Design review of a minibinder against an archaeal aminoacyl-tRNA deacylase

The surface covered on this archaeal aminoacyl-tRNA deacylase ran from a helix near its N terminus, across a loop bearing cysteine, proline and basic residues, to the neighboring strands. An 87-residue helical minibinder lay over it. Every structure and binding outcome described here was computed, and none was measured.

Target sequence: MEKTNPMRHLDRLKIPYEAIYYDGQGLNGMEIAEANGQDPNRVFKSLMTMGKEKCYYCFLVPVSGELDLKKAAASVGEKSVSMLKSDQLLPLMGYVHGGCSPLCTKRPVTVVIDESAKKEDYMYFSAGKVGCQLKVKVEDLPKMMEFRFADIRRPESVQ

Starting binder: QEDEEEEEFEEWYDEAFGDDPKSIAALARLFRRYKESGSEEAIEEFFSGLNIDQMVIMLFAMQMQGQYELYQKAYAIYRKRIKEEKQ

Computed backbone of the complex, before any changes:
Amino acid sequence: MEKTNPMRHLDRLKIPYEAIYYDGQGLNGMEIAEANGQDPNRVFKSLMTMGKEKCYYCFLVPVSGELDLKKAAASVGEKSVSMLKSDQLLPLMGYVHGGCSPLCTKRPVTVVIDESAKKEDYMYFSAGKVGCQLKVKVEDLPKMMEFRFADIRRPESVQ
Amino acid sequence: QEDEEEEEFEEWYDEAFGDDPKSIAALARLFRRYKESGSEEAIEEFFSGLNIDQMVIMLFAMQMQGQYELYQKAYAIYRKRIKEEKQ
Repeated sequence: MEKTNPMRHLDRLKIPYEAIYYDGQGLNGMEIAEANGQDPNRVFKSLMTMGKEKCYYCFLVPVSGELDLKKAAASVGEKSVSMLKSDQLLPLMGYVHGGCSPLCTKRPVTVVIDESAKKEDYMYFSAGKVGCQLKVKVEDLPKMMEFRFADIRRPESVQ
Repeated sequence: QEDEEEEEFEEWYDEAFGDDPKSIAALARLFRRYKESGSEEAIEEFFSGLNIDQMVIMLFAMQMQGQYELYQKAYAIYRKRIKEEKQ
């Protein structure tokens, strides 16, 4: 199997990970988690956004939730952020929809991870290609990237 | 369609690293200066001669060569630069 740039990044840093391969065509994040037998609260989607000119942000939220754009903007000191469109992802980030990783982006990003990840000992996020995830220890996140935790998901409506 | 977009990324990556010995040499020089000084000033001096797009290429090159500590510090300087150029 050919390694992705995020995998090579972790190899160079000697950070352990598990590569998980699956057929991702036509499935959303919840469907992928179900098909793989994964806890959807541990599977994080990487949402690429743009703030003011040339400032890009990668927000990670569980596939079980949605990004709150107002909270996301506040977490990085922007008045607002907007989702990059599918035709912007490859030229700006070097990834396609469904294959975005916080690691090894073509243009530099600031990374924010939803604070729900703090409750978990391990998590999954994309390895930078559709159909491939990395499983990593949450305690190893500071070793692989600069990021901060923040409350960035939309509140659940019922409890 | 999405597979073709992934191939474009790989082509861009190869162009950035495979055919740009000037970028590789510049990064090696920066790495040596940073290691010698231990100072972010070396990064600031290096970036002072680059435009925004050139800084982006160097930041990507740092990631791909496994220069993670250097990348983190260089990104902070890059962020400061883009704020200043908006003024």

At the start, the binder's fourth helix followed the target's loop from Cys104 to Pro108. Its fifth helix stretched from the target's His9 and Met144 past Pro108 to Cys55 and Glu53, and its first helix reached Leu90, Gly94, Val96 and Lys106. Each round made substitutions in the working design, meaning the best binder so far, and was compared with it.

Round 1 combined p.Ile52Met and p.Tyr68Trp. Ile52 had no lasting target contact, while Tyr68 lay against the target's His9, Met144 and Met145 and hydrogen-bonded to the backbone from Met144 to Glu146. The variant was predicted to perform on par with the working design and was not kept. Met52 also stayed clear of the target. Trp68 retained the packing, added the target's Leu13 and bonded to the Lys143 backbone instead, while binder Tyr75 left Val109. Gains and losses may have balanced.

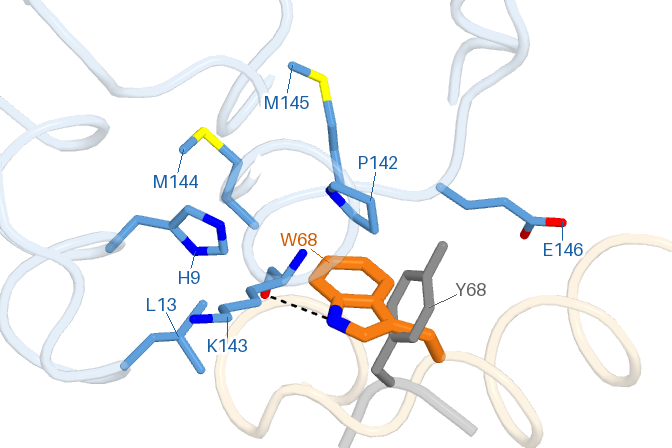
The p.Tyr68Trp site near target His9, Leu13 and Lys143 to Glu146, with the old binder overlaid on the new pose, the old side chain gray, the new one orange and target residues blue. In every panel, a dashed line is a polar contact in that particular model; only those that persist from model to model count as bonds in the text.

Round 2 introduced p.Gln63Met, replacing a glutamine that hydrogen-bonded to the backbone of the target's Cys104 and Thr105. It produced tighter predicted binding and entered the working design. Met63 rested on the target's His9, and binder Arg79 gained a salt bridge to Glu146, although binder Leu59, Tyr68 and Gln72 lost packing on Pro108, Met145 and Glu146, respectively. A flexible nonpolar chain probably suited this spot better than an amide, which must shed water to make its bonds.

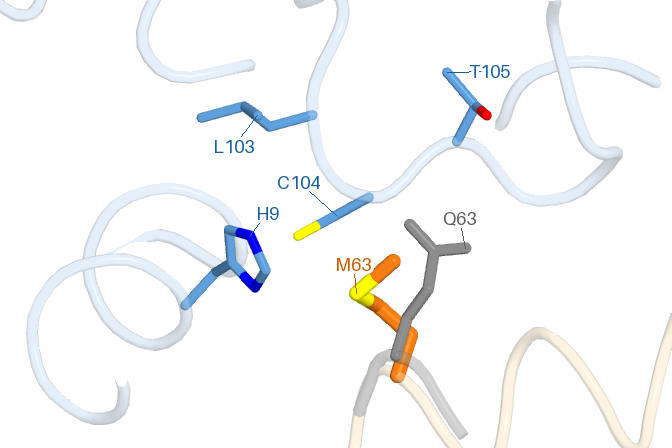
The p.Gln63Met site with target His9, Leu103, Cys104 and Thr105.

Round 3 tried p.Gly66Tyr at a loop glycine that only grazed the target's Arg12. With it, predicted binding was greatly weakened, and no reliable bound arrangement emerged. Glycine permits tight turns and takes little room, so a large ring may have distorted the loop or crowded the target.

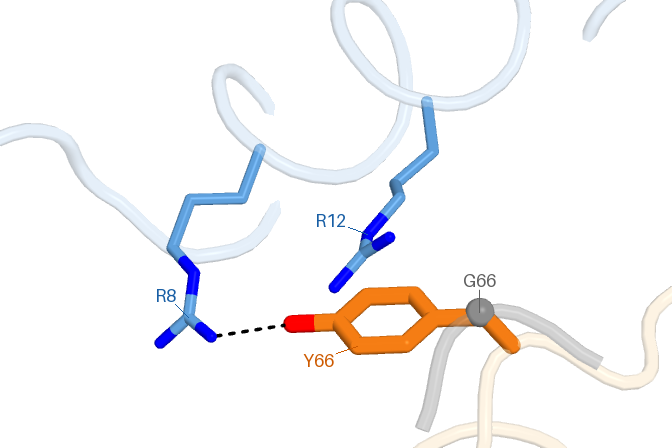
The p.Gly66Tyr site with target Arg8 and Arg12.

Round 4 made p.Trp12Pro in the first helix, where the tryptophan leaned on the target's Lys106. The substitution was computed to be strongly unfavorable, and the binder could not be placed with confidence. Proline lacks the backbone hydrogen that a helix needs, so damage to the fold was a plausible cause, along with removal of the large ring.

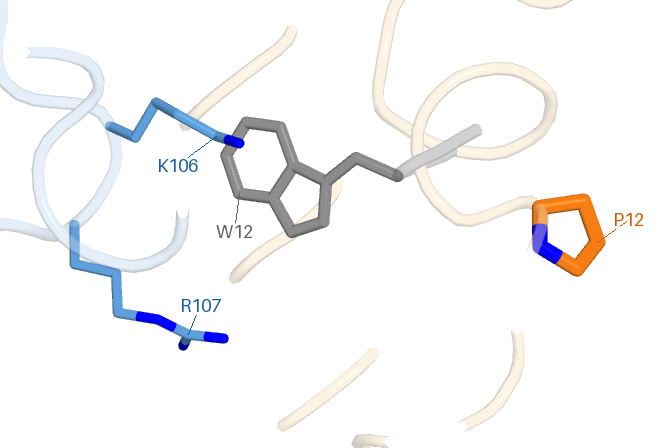
The p.Trp12Pro variant overlaid on the earlier pose, with target Lys106 and Arg107.

Round 5 paired p.Glu2Gly with p.Tyr78Leu. Binder Glu2 sat near the like charge of the target's own Glu2, and Tyr78 covered the target's Pro108. The variant was predicted to perform worse than the working design, and its position was uncertain. Aromatic rings stack well on proline, which leucine may have failed to match, but the glycine could also have contributed.

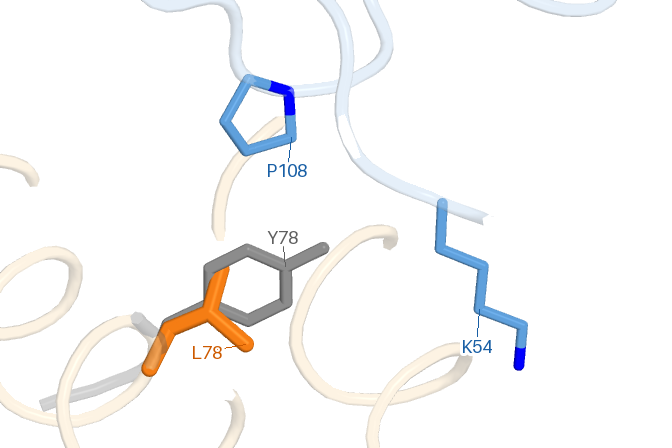
The p.Tyr78Leu site overlaid on the earlier pose, with target Lys54 and Pro108.

Round 6 tested p.Lys86Asp, at a lysine that lightly touched the target's Lys52, Glu53 and Cys55. The result was weaker predicted binding. Asp86 still brushed Lys52 and Glu53, and binder Arg79 lost its bridge to Glu146. Placing an acid beside the target's Glu53 probably introduced repulsion.

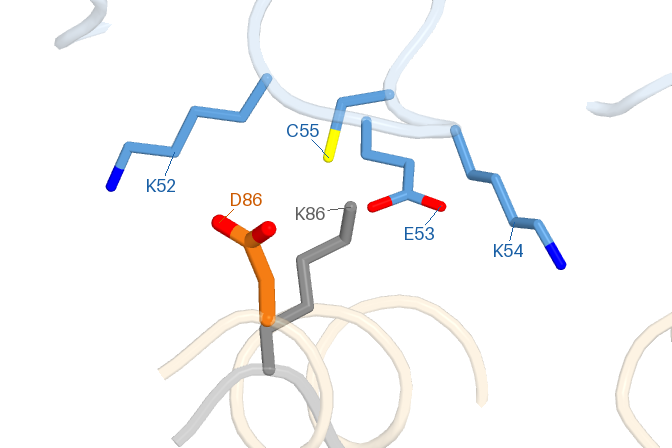
The p.Lys86Asp site with target Lys52, Glu53, Lys54 and Cys55.

Round 7 joined p.Gly66Met and p.Tyr75Gln. The glycine skimmed the target's Arg12, and the tyrosine sat on its Pro108. When both were introduced, modelled binding was sharply weakened, leaving no dependable complex to inspect. Another bulky replacement for Gly66 was suspect, as was the loss of a ring over Pro108, and this round could not separate them.

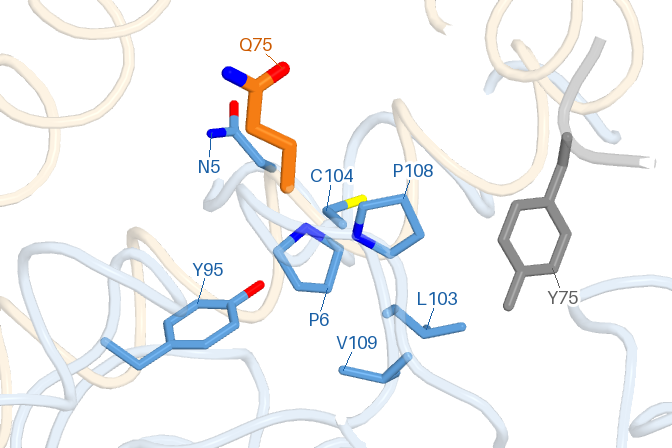
The p.Tyr75Gln site overlaid on the earlier pose, with target residues including Cys104, Pro108 and Val109.

Round 8 combined p.Glu2Ile and p.Leu59Ala. Binder Glu2 lay close to the target's Glu2, and Leu59 made only slight contact with the target's Pro108. The pair was predicted to be highly unfavorable and gave no trustworthy pose. Any relief of charge repulsion was evidently insufficient. Alanine may have left a gap in the binder's packing, though neither substitution was tested alone.

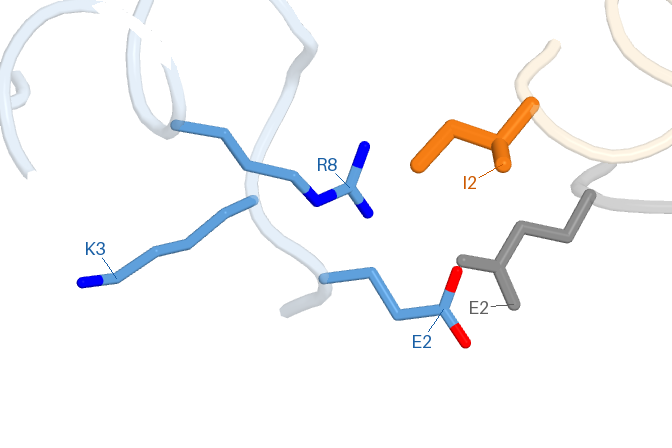
The p.Glu2Ile site overlaid on the earlier pose, with target Glu2, Lys3 and Arg8.

Round 9 brought together p.Tyr68Met and p.Tyr71Phe. Tyr68 now contacted the target's His9, Leu13 and Met144 and bonded to the backbone of Met144 and Met145, while Tyr71 just reached Pro108. In the prediction, the variant performed far worse than the working design, with no convincing placement. Both positions had lost a hydroxyl and one had lost its ring, so the cause remained ambiguous.

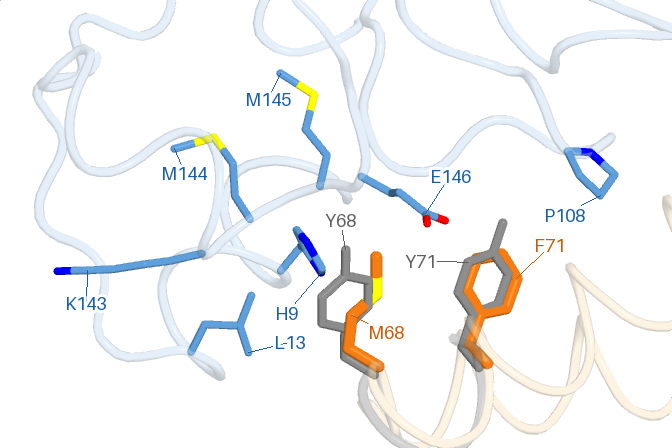
The p.Tyr68Met and p.Tyr71Phe variant overlaid on the earlier pose, with target His9, Leu13, Pro108 and Lys143 to Glu146.

Round 10 made p.Leu59Ile, at the leucine lying at the edge of the target's Pro108. It produced much weaker predicted binding and an unresolved pose. So light a contact did not explain the loss. Isoleucine branches closer to the backbone, and the fourth helix may have needed leucine's particular shape, which would also fit round 8.

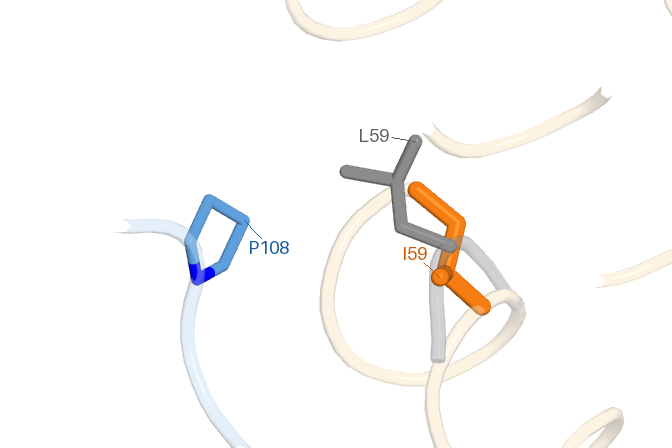
The p.Leu59Ile site with target Pro108.

Round 11 tried p.Gln1Asn at the binder's N terminus, which glanced off the target's Lys129. Predicted binding was left essentially unchanged, and the working design stood. Asn1 made no persistent contact, suggesting that the original one had contributed little.

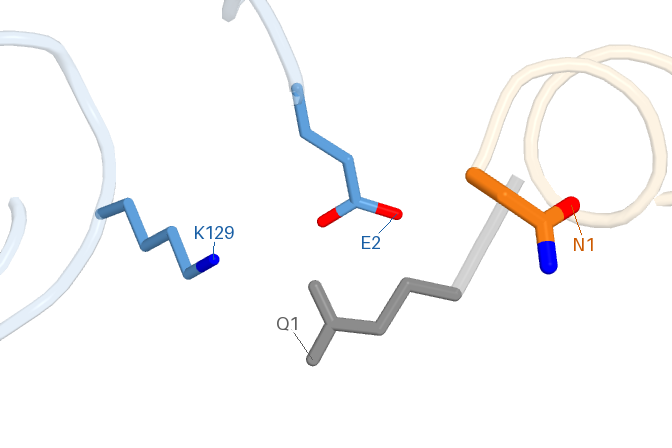
The p.Gln1Asn site with target Glu2 and Lys129.

Round 12 introduced p.Arg79Asp, replacing the arginine that formed a salt bridge with the target's Glu146. This was computed to be very unfavorable, and no binding mode could be assigned with confidence. The likely reason was that a long, positive side chain had given way to a short, negative one near a target acid.

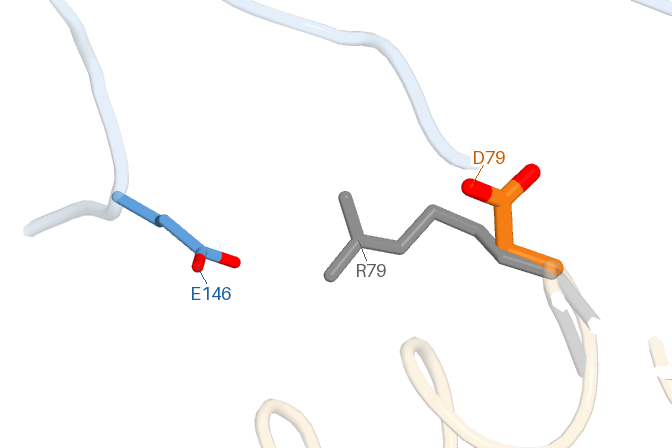
The p.Arg79Asp variant overlaid on the earlier pose, with target Glu146.

Round 13 tested p.Tyr75Gln alone, again changing the tyrosine that rested on the target's Pro108. The variant was predicted to perform worse than the working design. Gln75 made only marginal contact with Pro108, Val109 and Glu146, while binder Met63 came off His9 and Met64 came off Cys104. The ring apparently helped seat the wider interface. The loss was smaller than in round 7, implying that p.Gly66Met had added harm there.

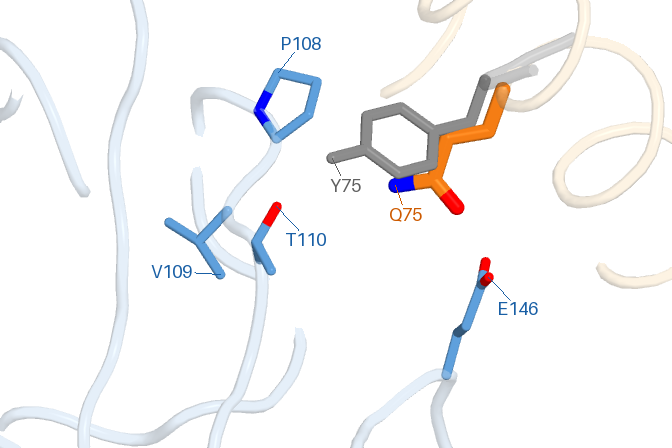
The p.Tyr75Gln site with target Pro108, Val109, Thr110 and Glu146.

Round 14 made p.Tyr71Met, at a tyrosine in faint contact with the target's Pro108. The outcome was far weaker predicted binding, without a credible pose. Target contacts did not account for this. Tyr71 may have supported the binder's own structure, and its replacement could also have mattered in round 9.

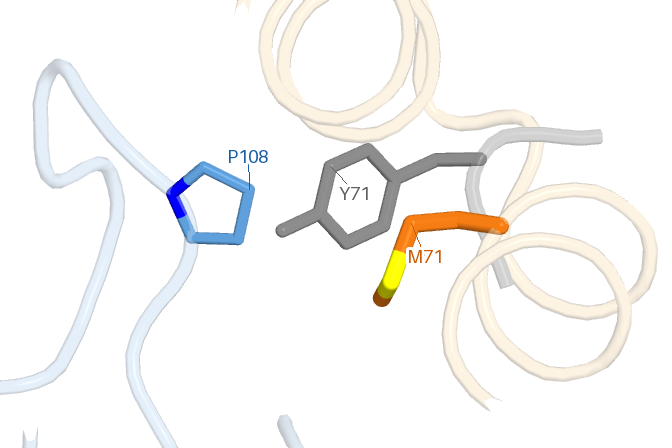
The p.Tyr71Met site with target Pro108.

Round 15 introduced p.Tyr68Leu, at the tyrosine that packed against the target's His9, Leu13 and Met144 and bonded to the nearby backbone. Predicted binding was improved, and the substitution joined Met63 in the working design. Leu68 settled on Met144 without those hydrogen bonds, and the binder shifted. Binder Leu59, Gln72 and Tyr75 regained packing on the target's Pro108, Glu146 and Val109, respectively, while the Arg79 bridge disappeared. A compact hydrophobic residue perhaps let both helices sit more snugly.

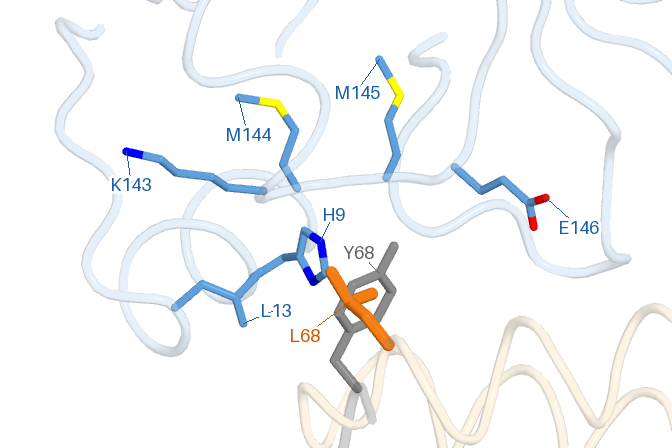
The p.Tyr68Leu site with target His9, Leu13 and Lys143 to Glu146.

Round 16 tried p.Gln1Thr, with the glutamine now just brushing the target's Arg8. It had no appreciable predicted effect and was not retained. Thr1 touched the target's Glu2 and bonded to it through its own backbone, and binder Glu2 met the target's Arg8. Contacts at a probably mobile chain end seemed to count for little.

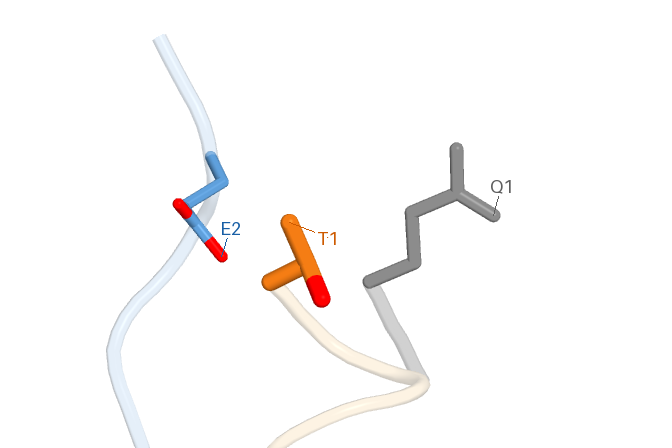
The p.Gln1Thr site with target Glu2.

Round 17 paired p.Phe17His with p.Lys86Ala. Phe17, in a loop, had no regular target contact, and Lys86 lay against the target's Glu53. The variant was predicted to perform better than the working design, and both substitutions were kept. His17 stayed off the target, Ala86 still met Glu53, and binder Trp12 lost its contact with Lys106. These contacts offered no clear explanation, and neither substitution could be credited alone.

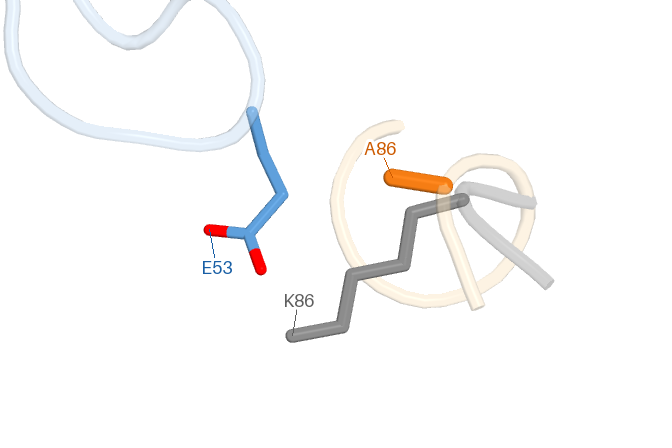
The p.Lys86Ala site with target Glu53.

The best design overall thus carried p.Phe17His, p.Gln63Met, p.Tyr68Leu and p.Lys86Ala. It was predicted to bind far better than the starting binder, with a confidently modelled interface.

Final binder: QEDEEEEEFEEWYDEAHGDDPKSIAALARLFRRYKESGSEEAIEEFFSGLNIDQMVIMLFAMMMQGQLELYQKAYAIYRKRIKEEAQ

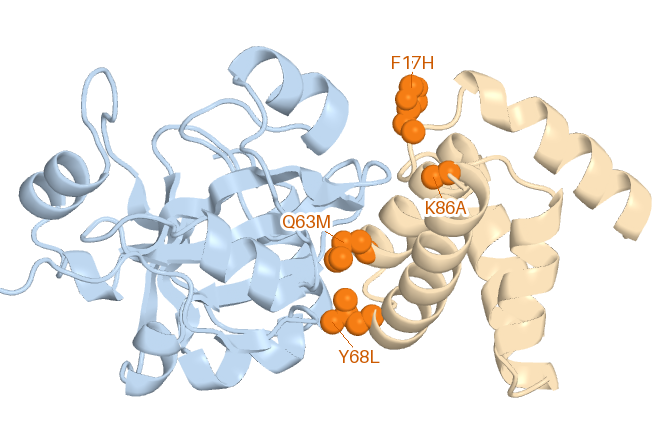
The whole final complex, with the target pale blue, the binder pale orange and the side chains that differ from the start as orange spheres.

Taken together, the predictions favored a largely hydrophobic face on the binder's fourth and fifth helices. Binder Val56, Leu59, Tyr75 and Tyr78 surrounded the target's Pro108, with Tyr75 also hydrogen-bonding to Thr110, and binder Phe60 covered Cys104 to Lys106. Methionine was preferred to glutamine at binder position 63, beside Met64 and against the target's His9 and Cys104. Leucine did best at position 68, finally contacting the target's His9, Leu13 and Met144. Polar support came from binder Asp53, paired with the target's Arg107, and binder Arg79, bonded to Tyr57, although Asp53 was never varied.

The predictions also favored keeping binder Leu59, Gly66 and Tyr71 despite their modest target contacts, along with the ring at position 75 and, less certainly, that at 78. They gave no reason to pursue binder position 1. They argued against proline at position 12, bulk at position 66, and acids at positions 79 and 86, near the target's Glu146 and Glu53.